User: A glutamate with aromatic neighbours stands out at this site on an antibiotic biosynthesis monooxygenase from Microbacteriaceae. How does my nanobody meet the site?

Target: MPDSADPVTLIATFRAQQGQGSTVMSLISAYGEVVRAEPGNIFFDIYTDRDDSHAFVIIERYQNHDAFQQHLGGAAGAEFNSHLGPLIEGDGSELQFLRMAP

Starting nanobody: EVQLLESGGGLVQPGGSLRLSCAASGRISSNYAMAWFRQAPGKERELVSEIIGRDLIIYADSVKGRFTISRDNSKNTLYLQMNSLKPEDTAVYYCNAKRLILGDYIDYWGQGTLVTVSS

Predicted complex (target, then binder):
Amino acid sequence: MPDSADPVTLIATFRAQQGQGSTVMSLISAYGEVVRAEPGNIFFDIYTDRDDSHAFVIIERYQNHDAFQQHLGGAAGAEFNSHLGPLIEGDGSELQFLRMAP
Amino acid sequence: EVQLLESGGGLVQPGGSLRLSCAASGRISSNYAMAWFRQAPGKERELVSEIIGRDLIIYADSVKGRFTISRDNSKNTLYLQMNSLKPEDTAVYYCNAKRLILGDYIDYWGQGTLVTVSS
Repeated sequence: MPDSADPVTLIATFRAQQGQGSTVMSLISAYGEVVRAEPGNIFFDIYTDRDDSHAFVIIERYQNHDAFQQHLGGAAGAEFNSHLGPLIEGDGSELQFLRMAP
Repeated sequence: EVQLLESGGGLVQPGGSLRLSCAASGRISSNYAMAWFRQAPGKERELVSEIIGRDLIIYADSVKGRFTISRDNSKNTLYLQMNSLKPEDTAVYYCNAKRLILGDYIDYWGQGTLVTVSS
């Protein structure tokens, strides 16, 4: 079982609606600057699929569980999601939490 | 949208055990954090235990070694096994679900189930 002191690593995925790729990229890039400024963020790296510029993959790491909880509690995320939601397919991003291999 | 219904509370003697259940209506996936909170009379609500994703589990120091959180995805149910109960564990226990998305979450709460630890 992971400890609350262990880093939290996750992948976030979503797909921009057709024609919205550039707008979504601008939004996530601006949000990424805010996230990287958080004391507990280790990285926030933004990718798109090499063959599909609308399929976004964000790889994130936070120092520990508390840092991740503080990240989720921030107002910037709520504001970002209010703008992102209408521009992406589905009912929001999907998250996958990772365990470091031994 | 998710609706949560707790059960399994009751009166138990010190040293006893109880198992709380929280049945969820609606889809629960790995994007949810599920938790138990409790609120004793005259005190602030506090986190008891939380599961984030598949296997990141957090316990409050006051319950480590005595309480075990678990989830059965096939029954869409969260459990809290409470052993070695003490009078200090007396509280209303609430089930909580957070649907995690990039940079935010949506909170859902149950109505609570009362646990009384008394002789």

Advisor: All structures here are computed, and each verdict on binding comes from those models rather than from measurement. Numbering runs sequentially along each chain, without an antibody scheme. The binder's CDR3 reaches target Ala12, Phe44 and Phe80, CDR2 lies against target His65 and Phe97, and CDR1 meets target Glu94 and Leu95. Each round changes the reference, meaning the best binder so far, and is compared with it.

User: What happens with Glu50→Ile and Gly103→Thr?

Advisor: Glu50 in CDR2 hydrogen-bonds to target His65, while Gly103 in CDR3 grazes several target residues, including Leu72, Gly77 and Asn81. Predicted affinity is much lower, and no reliable pose emerges. Isoleucine cannot make that hydrogen bond, and threonine may crowd the space around glycine; either could be responsible.

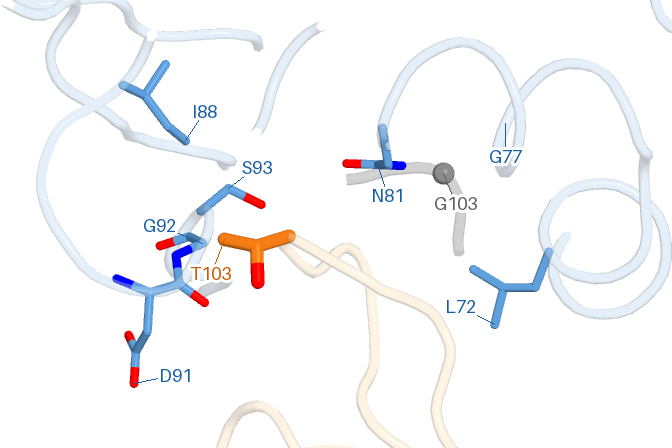
Gly103→Thr is overlaid on the reference pose near target Leu72, Gly77 and Asn81, with the old side chain gray, the new one orange and target residues blue. These views use one predicted model apiece and draw its polar contacts as dashes; the text counts only contacts that most of the models share.

User: How about Gly53→Arg with Leu100→Arg?

Advisor: Gly53 in CDR2 brushes target Phe97, and Leu100 in CDR3 rests against target Leu95 and Phe97. The pair is expected to hurt greatly. The binder's placement becomes uncertain, plausibly because two long, charged side chains suit this hydrophobic patch poorly.

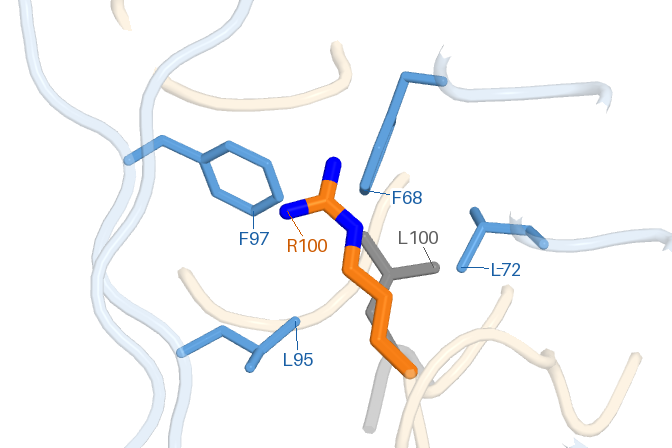
Leu100→Arg is overlaid on the reference pose beside target Leu95 and Phe97.

User: And Ser30→Val with Asn31→Pro, in CDR1?

Advisor: Ser30 lightly touches target Leu95. Asn31 sits against target Glu94, hydrogen-bonding to it and to the Leu95 backbone. The predicted effect is strongly negative, with no dependable pose. Proline lacks asparagine's hydrogen-bonding amide and may bend the loop, though valine could contribute too.

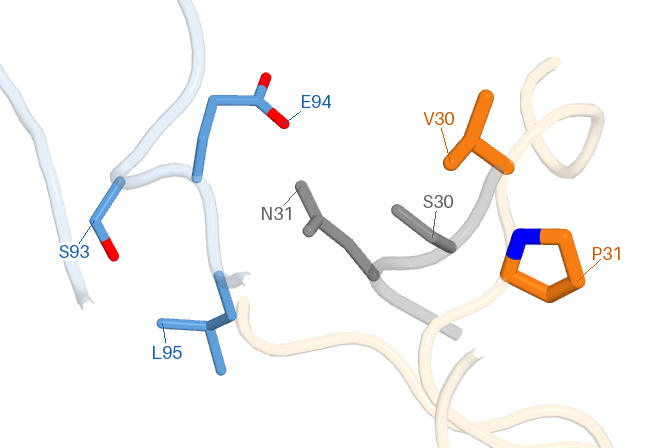
Asn31→Pro and Ser30→Val appear on the reference pose by target Ser93, Glu94 and Leu95.

User: What do Ile58→Leu and Arg99→Phe do?

Advisor: Ile58 in CDR2 contacts target Ser4 and His65. The binder's Arg99, in CDR3, forms a salt bridge with target Asp91 and a hydrogen bond to its backbone. This variant is expected to be a far weaker binder and cannot be placed reliably. Phenylalanine can make neither polar link, which may explain the loss.

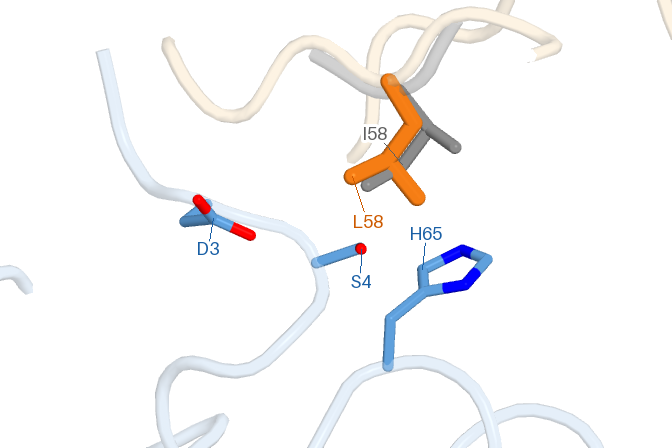
Ile58→Leu is drawn on the reference pose with target Asp3, Ser4 and His65.

User: What about Ile58→Asn and Arg99→Asn?

Advisor: The same contacts with target Ser4, His65 and Asp91 are in play. Predicted affinity is again far lower, and the pose is unresolved. Asparagine is probably too short and neutral to replace arginine, but the two changes cannot be separated.

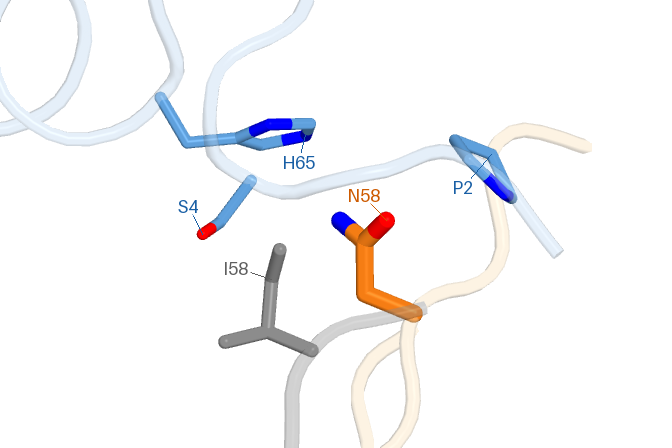
Ile58→Asn is shown with target Pro2, Ser4 and His65.

User: And Ile58→Tyr alone?

Advisor: Isoleucine lies against target Ser4 and His65. The change is expected to help, and this design replaces the start as the reference. Tyrosine keeps both partners, perhaps covering them better with its broad ring. Elsewhere, binder Glu50 gains a hydrogen bond to target Gln69, while binder Asn31 loses its packing against target Glu94 and its bond to the Leu95 backbone.

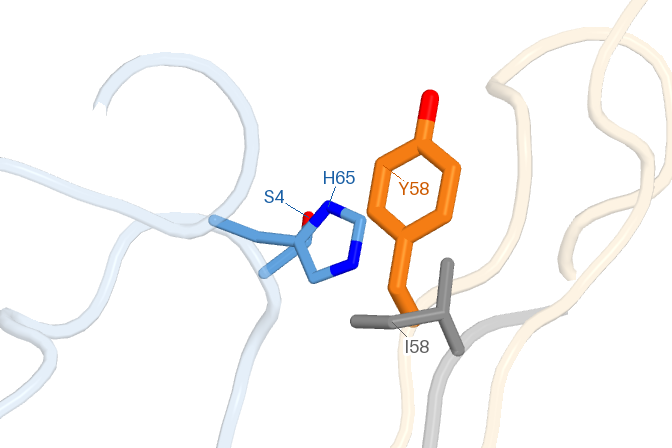
Ile58→Tyr appears beside target Ser4 and His65.

User: What follows from Leu100→Ala, Ile101→Asp, Leu102→Ala and Gly103→Asp?

Advisor: In this CDR3 stretch, Leu100 meets target Leu95 and Phe97, Ile101 meets target Asn81 and Gly92, and Gly103 skims the target's helices. Leu102 nestles among target Ala12, Phe14, Phe44 and Phe80, its backbone hydrogen-bonded to target Asn81 and Ser93. The predicted effect is large and negative, leaving no trustworthy pose. Trimming two leucines while adding two charges probably unseats the loop.

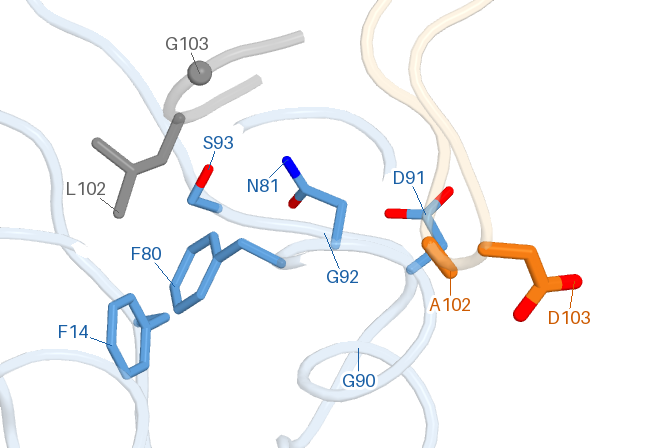
Leu102→Ala and Gly103→Asp are overlaid on the reference pose near target Phe14, Phe80 and Asn81.

User: How do Ser29→Asp and Asp104→Ser fare?

Advisor: Ser29 in CDR1 has no consistent partner, and Asp104 in CDR3 leans on target Ala78. Predicted affinity is higher, so both changes enter the reference. Asp29 also lacks a steady partner, Ser104 only grazes target Leu72, Gly77, Ala78 and Asn81, and binder Lys64 gains a salt bridge to target Asp3. The local contacts do not clearly explain the gain.

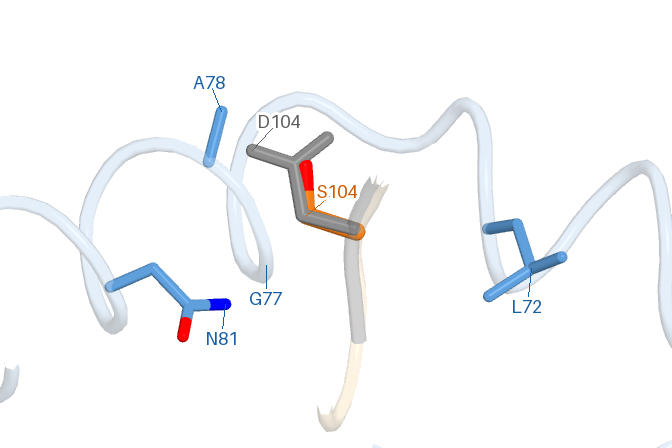
Asp104→Ser is shown with target Leu72, Gly77, Ala78 and Asn81.

User: What about Leu56→Ile with Leu102→Gly?

Advisor: Leu56 in CDR2 touches target Phe97, and Leu102 occupies the pocket around target Ala12 and Phe44. Together the changes are expected to hurt badly, and the binder finds no convincing position. Glycine would leave the pocket empty and loosen the loop, a likelier cause than the modest switch to isoleucine.

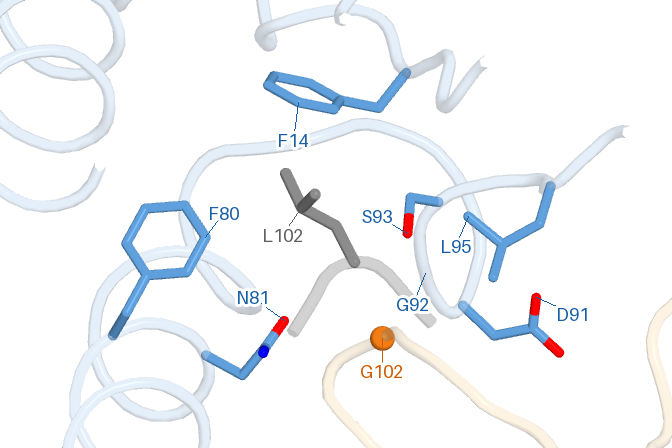
Leu102→Gly appears on the reference pose near target Phe14, Phe80 and Ser93.

User: And Ile57→Leu with Ser104→Leu?

Advisor: Ile57 in CDR2 just reaches target Pro2, while Ser104 brushes the target's helical surface around Ala78. A much weaker binder is expected, with no settled pose. Leucine may be too bulky at 104, although such light contacts offer little explanation.

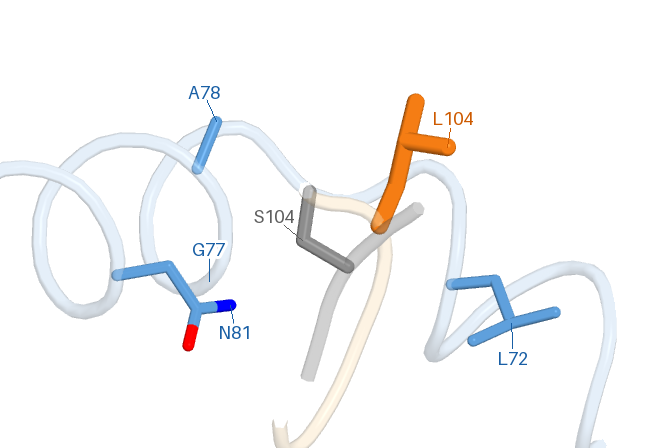
Ser104→Leu is drawn beside target Leu72, Gly77, Ala78 and Asn81.

User: What comes of Leu100→Thr and Leu102→Lys?

Advisor: Leu100 covers target Leu95 and Phe97, and Leu102 fills the aromatic pocket. Predicted affinity is sharply lower, and the placement is unreliable. Threonine offers less hydrophobic surface, and lysine's length or positive charge may not suit the pocket.

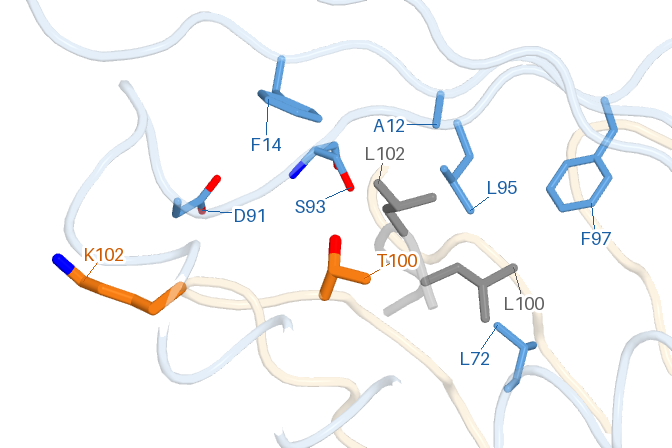
Leu102→Lys and Leu100→Thr are overlaid on the reference pose with target Ala12, Phe14, Leu95 and Phe97.

User: How about Tyr58→Lys and Leu100→Gln?

Advisor: Tyr58 rests on target Ser4 and His65, and Leu100 on target Leu95 and Phe97. The predicted effect is heavily negative. Lys58 keeps both partners and adds a salt bridge to target Asp66, but Gln100 trades its patch for target Leu72. Binder Glu50, Leu56 and Lys64 also lose their respective links to target Gln69, Phe97 and Asp3. Uncovering the hydrophobic patch probably costs more than the new bridge returns.

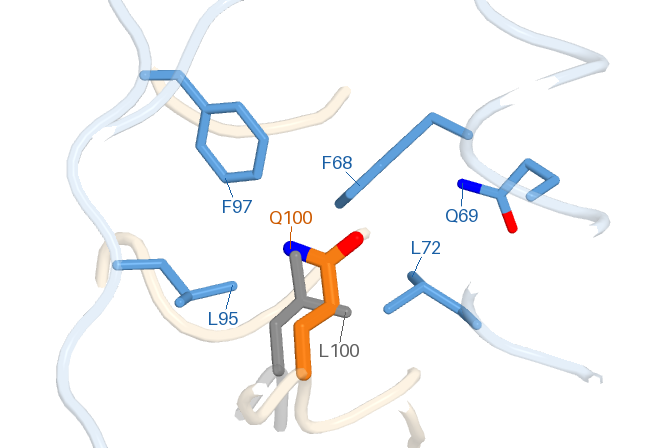
Leu100→Gln is shown among target Leu72, Leu95 and Phe97.

User: What do Glu50→Phe and Ile101→Leu do?

Advisor: Glu50 hydrogen-bonds to target His65 and Gln69, and Ile101 contacts target Asn81. This is expected to be a much weaker binder. Phe50 lies against His65 without either bond, and Leu101 meets target Gly92. Binder Arg99 gains links to target Ser93 and Glu94, and binder Ser104 to target Asn81, but binder Leu56 and Lys64 lose target Phe97 and Asp3. The missing glutamate bonds are a plausible cause, consistent with the first round.

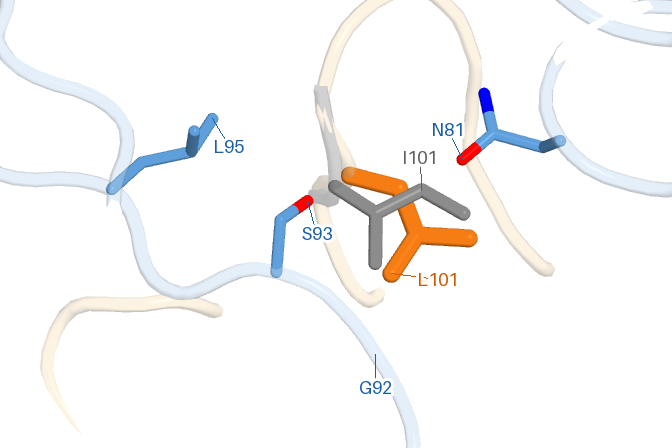
Ile101→Leu appears with target Asn81, Gly92, Ser93 and Leu95.

User: And Ile101→Leu with Leu102→Glu?

Advisor: Ile101 touches target Asn81, and Leu102 sits among target Ala12, Phe14, Phe44 and Phe80. The predicted effect is positive, and both changes join the reference. Leu101 contacts target Asn81 and Gly92. Glu102 keeps the backbone bonds, lies against target Tyr31 and Phe44, and hydrogen-bonds to target Tyr31 and His71. Binder Asn31, Ile52 and Arg99 gain contacts with target Glu94, Phe68 and Ser93, respectively.

The pocket thus has polar partners that leucine cannot use. Reaching them may outweigh the like charge of nearby target Glu60, though neither change is tested alone.

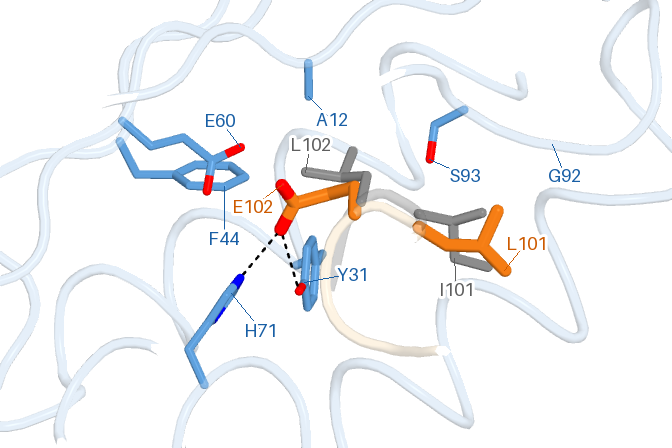
Leu102→Glu and Ile101→Leu are shown with target Tyr31, Phe44, Glu60, His71 and Gly92.

User: What about Gly53→Thr, Leu56→Met, Lys98→Arg and Asp107→Glu?

Advisor: Leu56 now touches target Pro2 and Phe97, while Gly53 and the CDR3 residues Lys98 and Asp107 have no lasting contacts. The variant is expected to be a stronger binder and becomes the reference. Thr53 and Met56 both meet target Phe97, Met56 reaches target Val8, and Arg98 hydrogen-bonds to target Gln69; Glu107 stays unengaged. Binder Glu102 gains target Ala12, while binder Ile52 loses target Phe68. Fuller coverage of Phe97 and the added bond may both contribute.

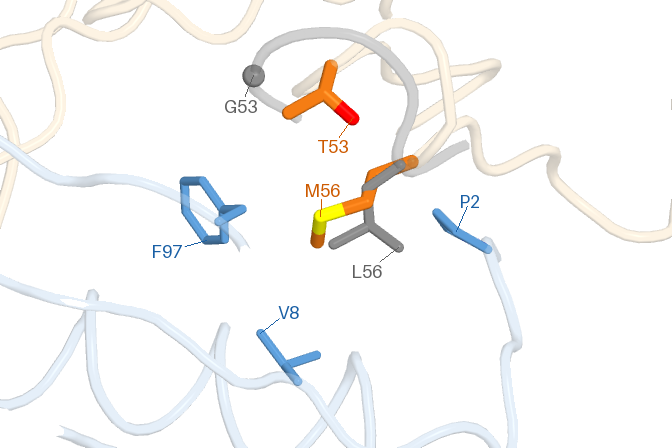
Leu56→Met and Gly53→Thr appear beside target Pro2, Val8 and Phe97.

User: How do Met56→Phe, Tyr58→Phe, Arg98→Ile and Arg99→Met fare?

Advisor: Met56 contacts target Val8 and Phe97, and Tyr58 contacts target Ser4 and His65. Arg98 bonds to target Gln69, and Arg99 to target Asp91 and the Ser93 backbone. Predicted affinity is far lower, without a credible pose. Hydrophobic replacements cannot make the arginines' polar links, which is one likely cause.

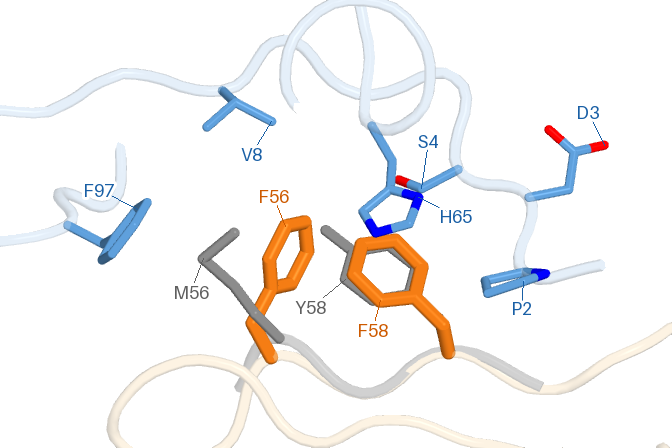
Tyr58→Phe and Met56→Phe are overlaid on the reference pose near target Ser4, Val8, His65 and Phe97.

User: And Met56→Thr with Gly103→Pro?

Advisor: Met56 spans target Val8 and Phe97, while Gly103 passes lightly over target residues including His71, Gly77 and Asn81. The pair is expected to hurt severely, and the pose is uncertain. Threonine has less reach than methionine, and proline may forbid a backbone shape that glycine allows.

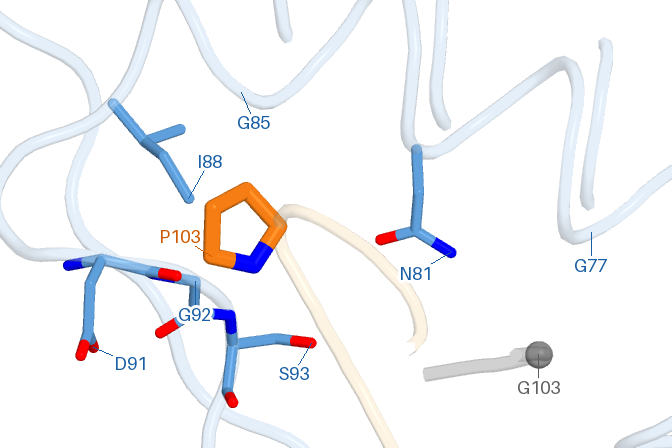
Gly103→Pro is drawn on the reference pose by target Gly77, Asn81 and Ser93.

User: Which design is best overall?

Advisor: It is the one from round fifteen, with predicted affinity far higher than the start's and a confidently modelled interface. It carries Ser29→Asp, Gly53→Thr, Leu56→Met, Ile58→Tyr, Lys98→Arg, Ile101→Leu, Leu102→Glu, Asp104→Ser and Asp107→Glu.

Final nanobody: EVQLLESGGGLVQPGGSLRLSCAASGRIDSNYAMAWFRQAPGKERELVSEIITRDMIYYADSVKGRFTISRDNSKNTLYLQMNSLKPEDTAVYYCNARRLLEGSYIEYWGQGTLVTVSS

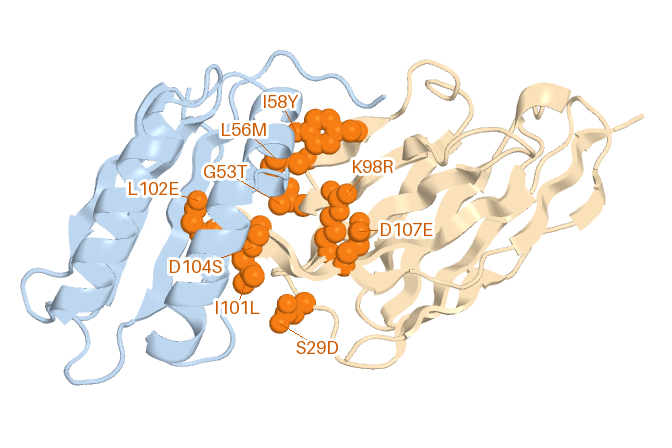
The whole final complex shows the target in pale blue and the binder in pale orange, with side chains that differ from the start as orange spheres.

User: What does this target want from a binder?

Advisor: In CDR3, the predictions favor hydrophobic Leu100 on target Leu95 and Phe97, Leu101 against target Asn81 and Gly92, and Glu102 hydrogen-bonding to target Tyr31 and His71. Small residues follow at 103 and 104, then Tyr105 rests on target Leu72. Arginines at binder 98 and 99 supply polar links to target Gln69 and Asp91.

In CDR2, they favor Ile52, Thr53 and Met56 around target Phe97, tyrosine at 58 against target Ser4 and His65, and Glu50 bonded to target His65 and Gln69. Binder Asp55 pairs with the target's own Arg99, and Asn31 in CDR1 meets target Glu94.

They disfavor polar or small residues at binder 100, tiny or positive ones at 102, replacing Gly103, and removing the polar links of binder Asn31, Glu50 or Arg99. Each warning comes from combined changes, so the blame on any single position remains an inference.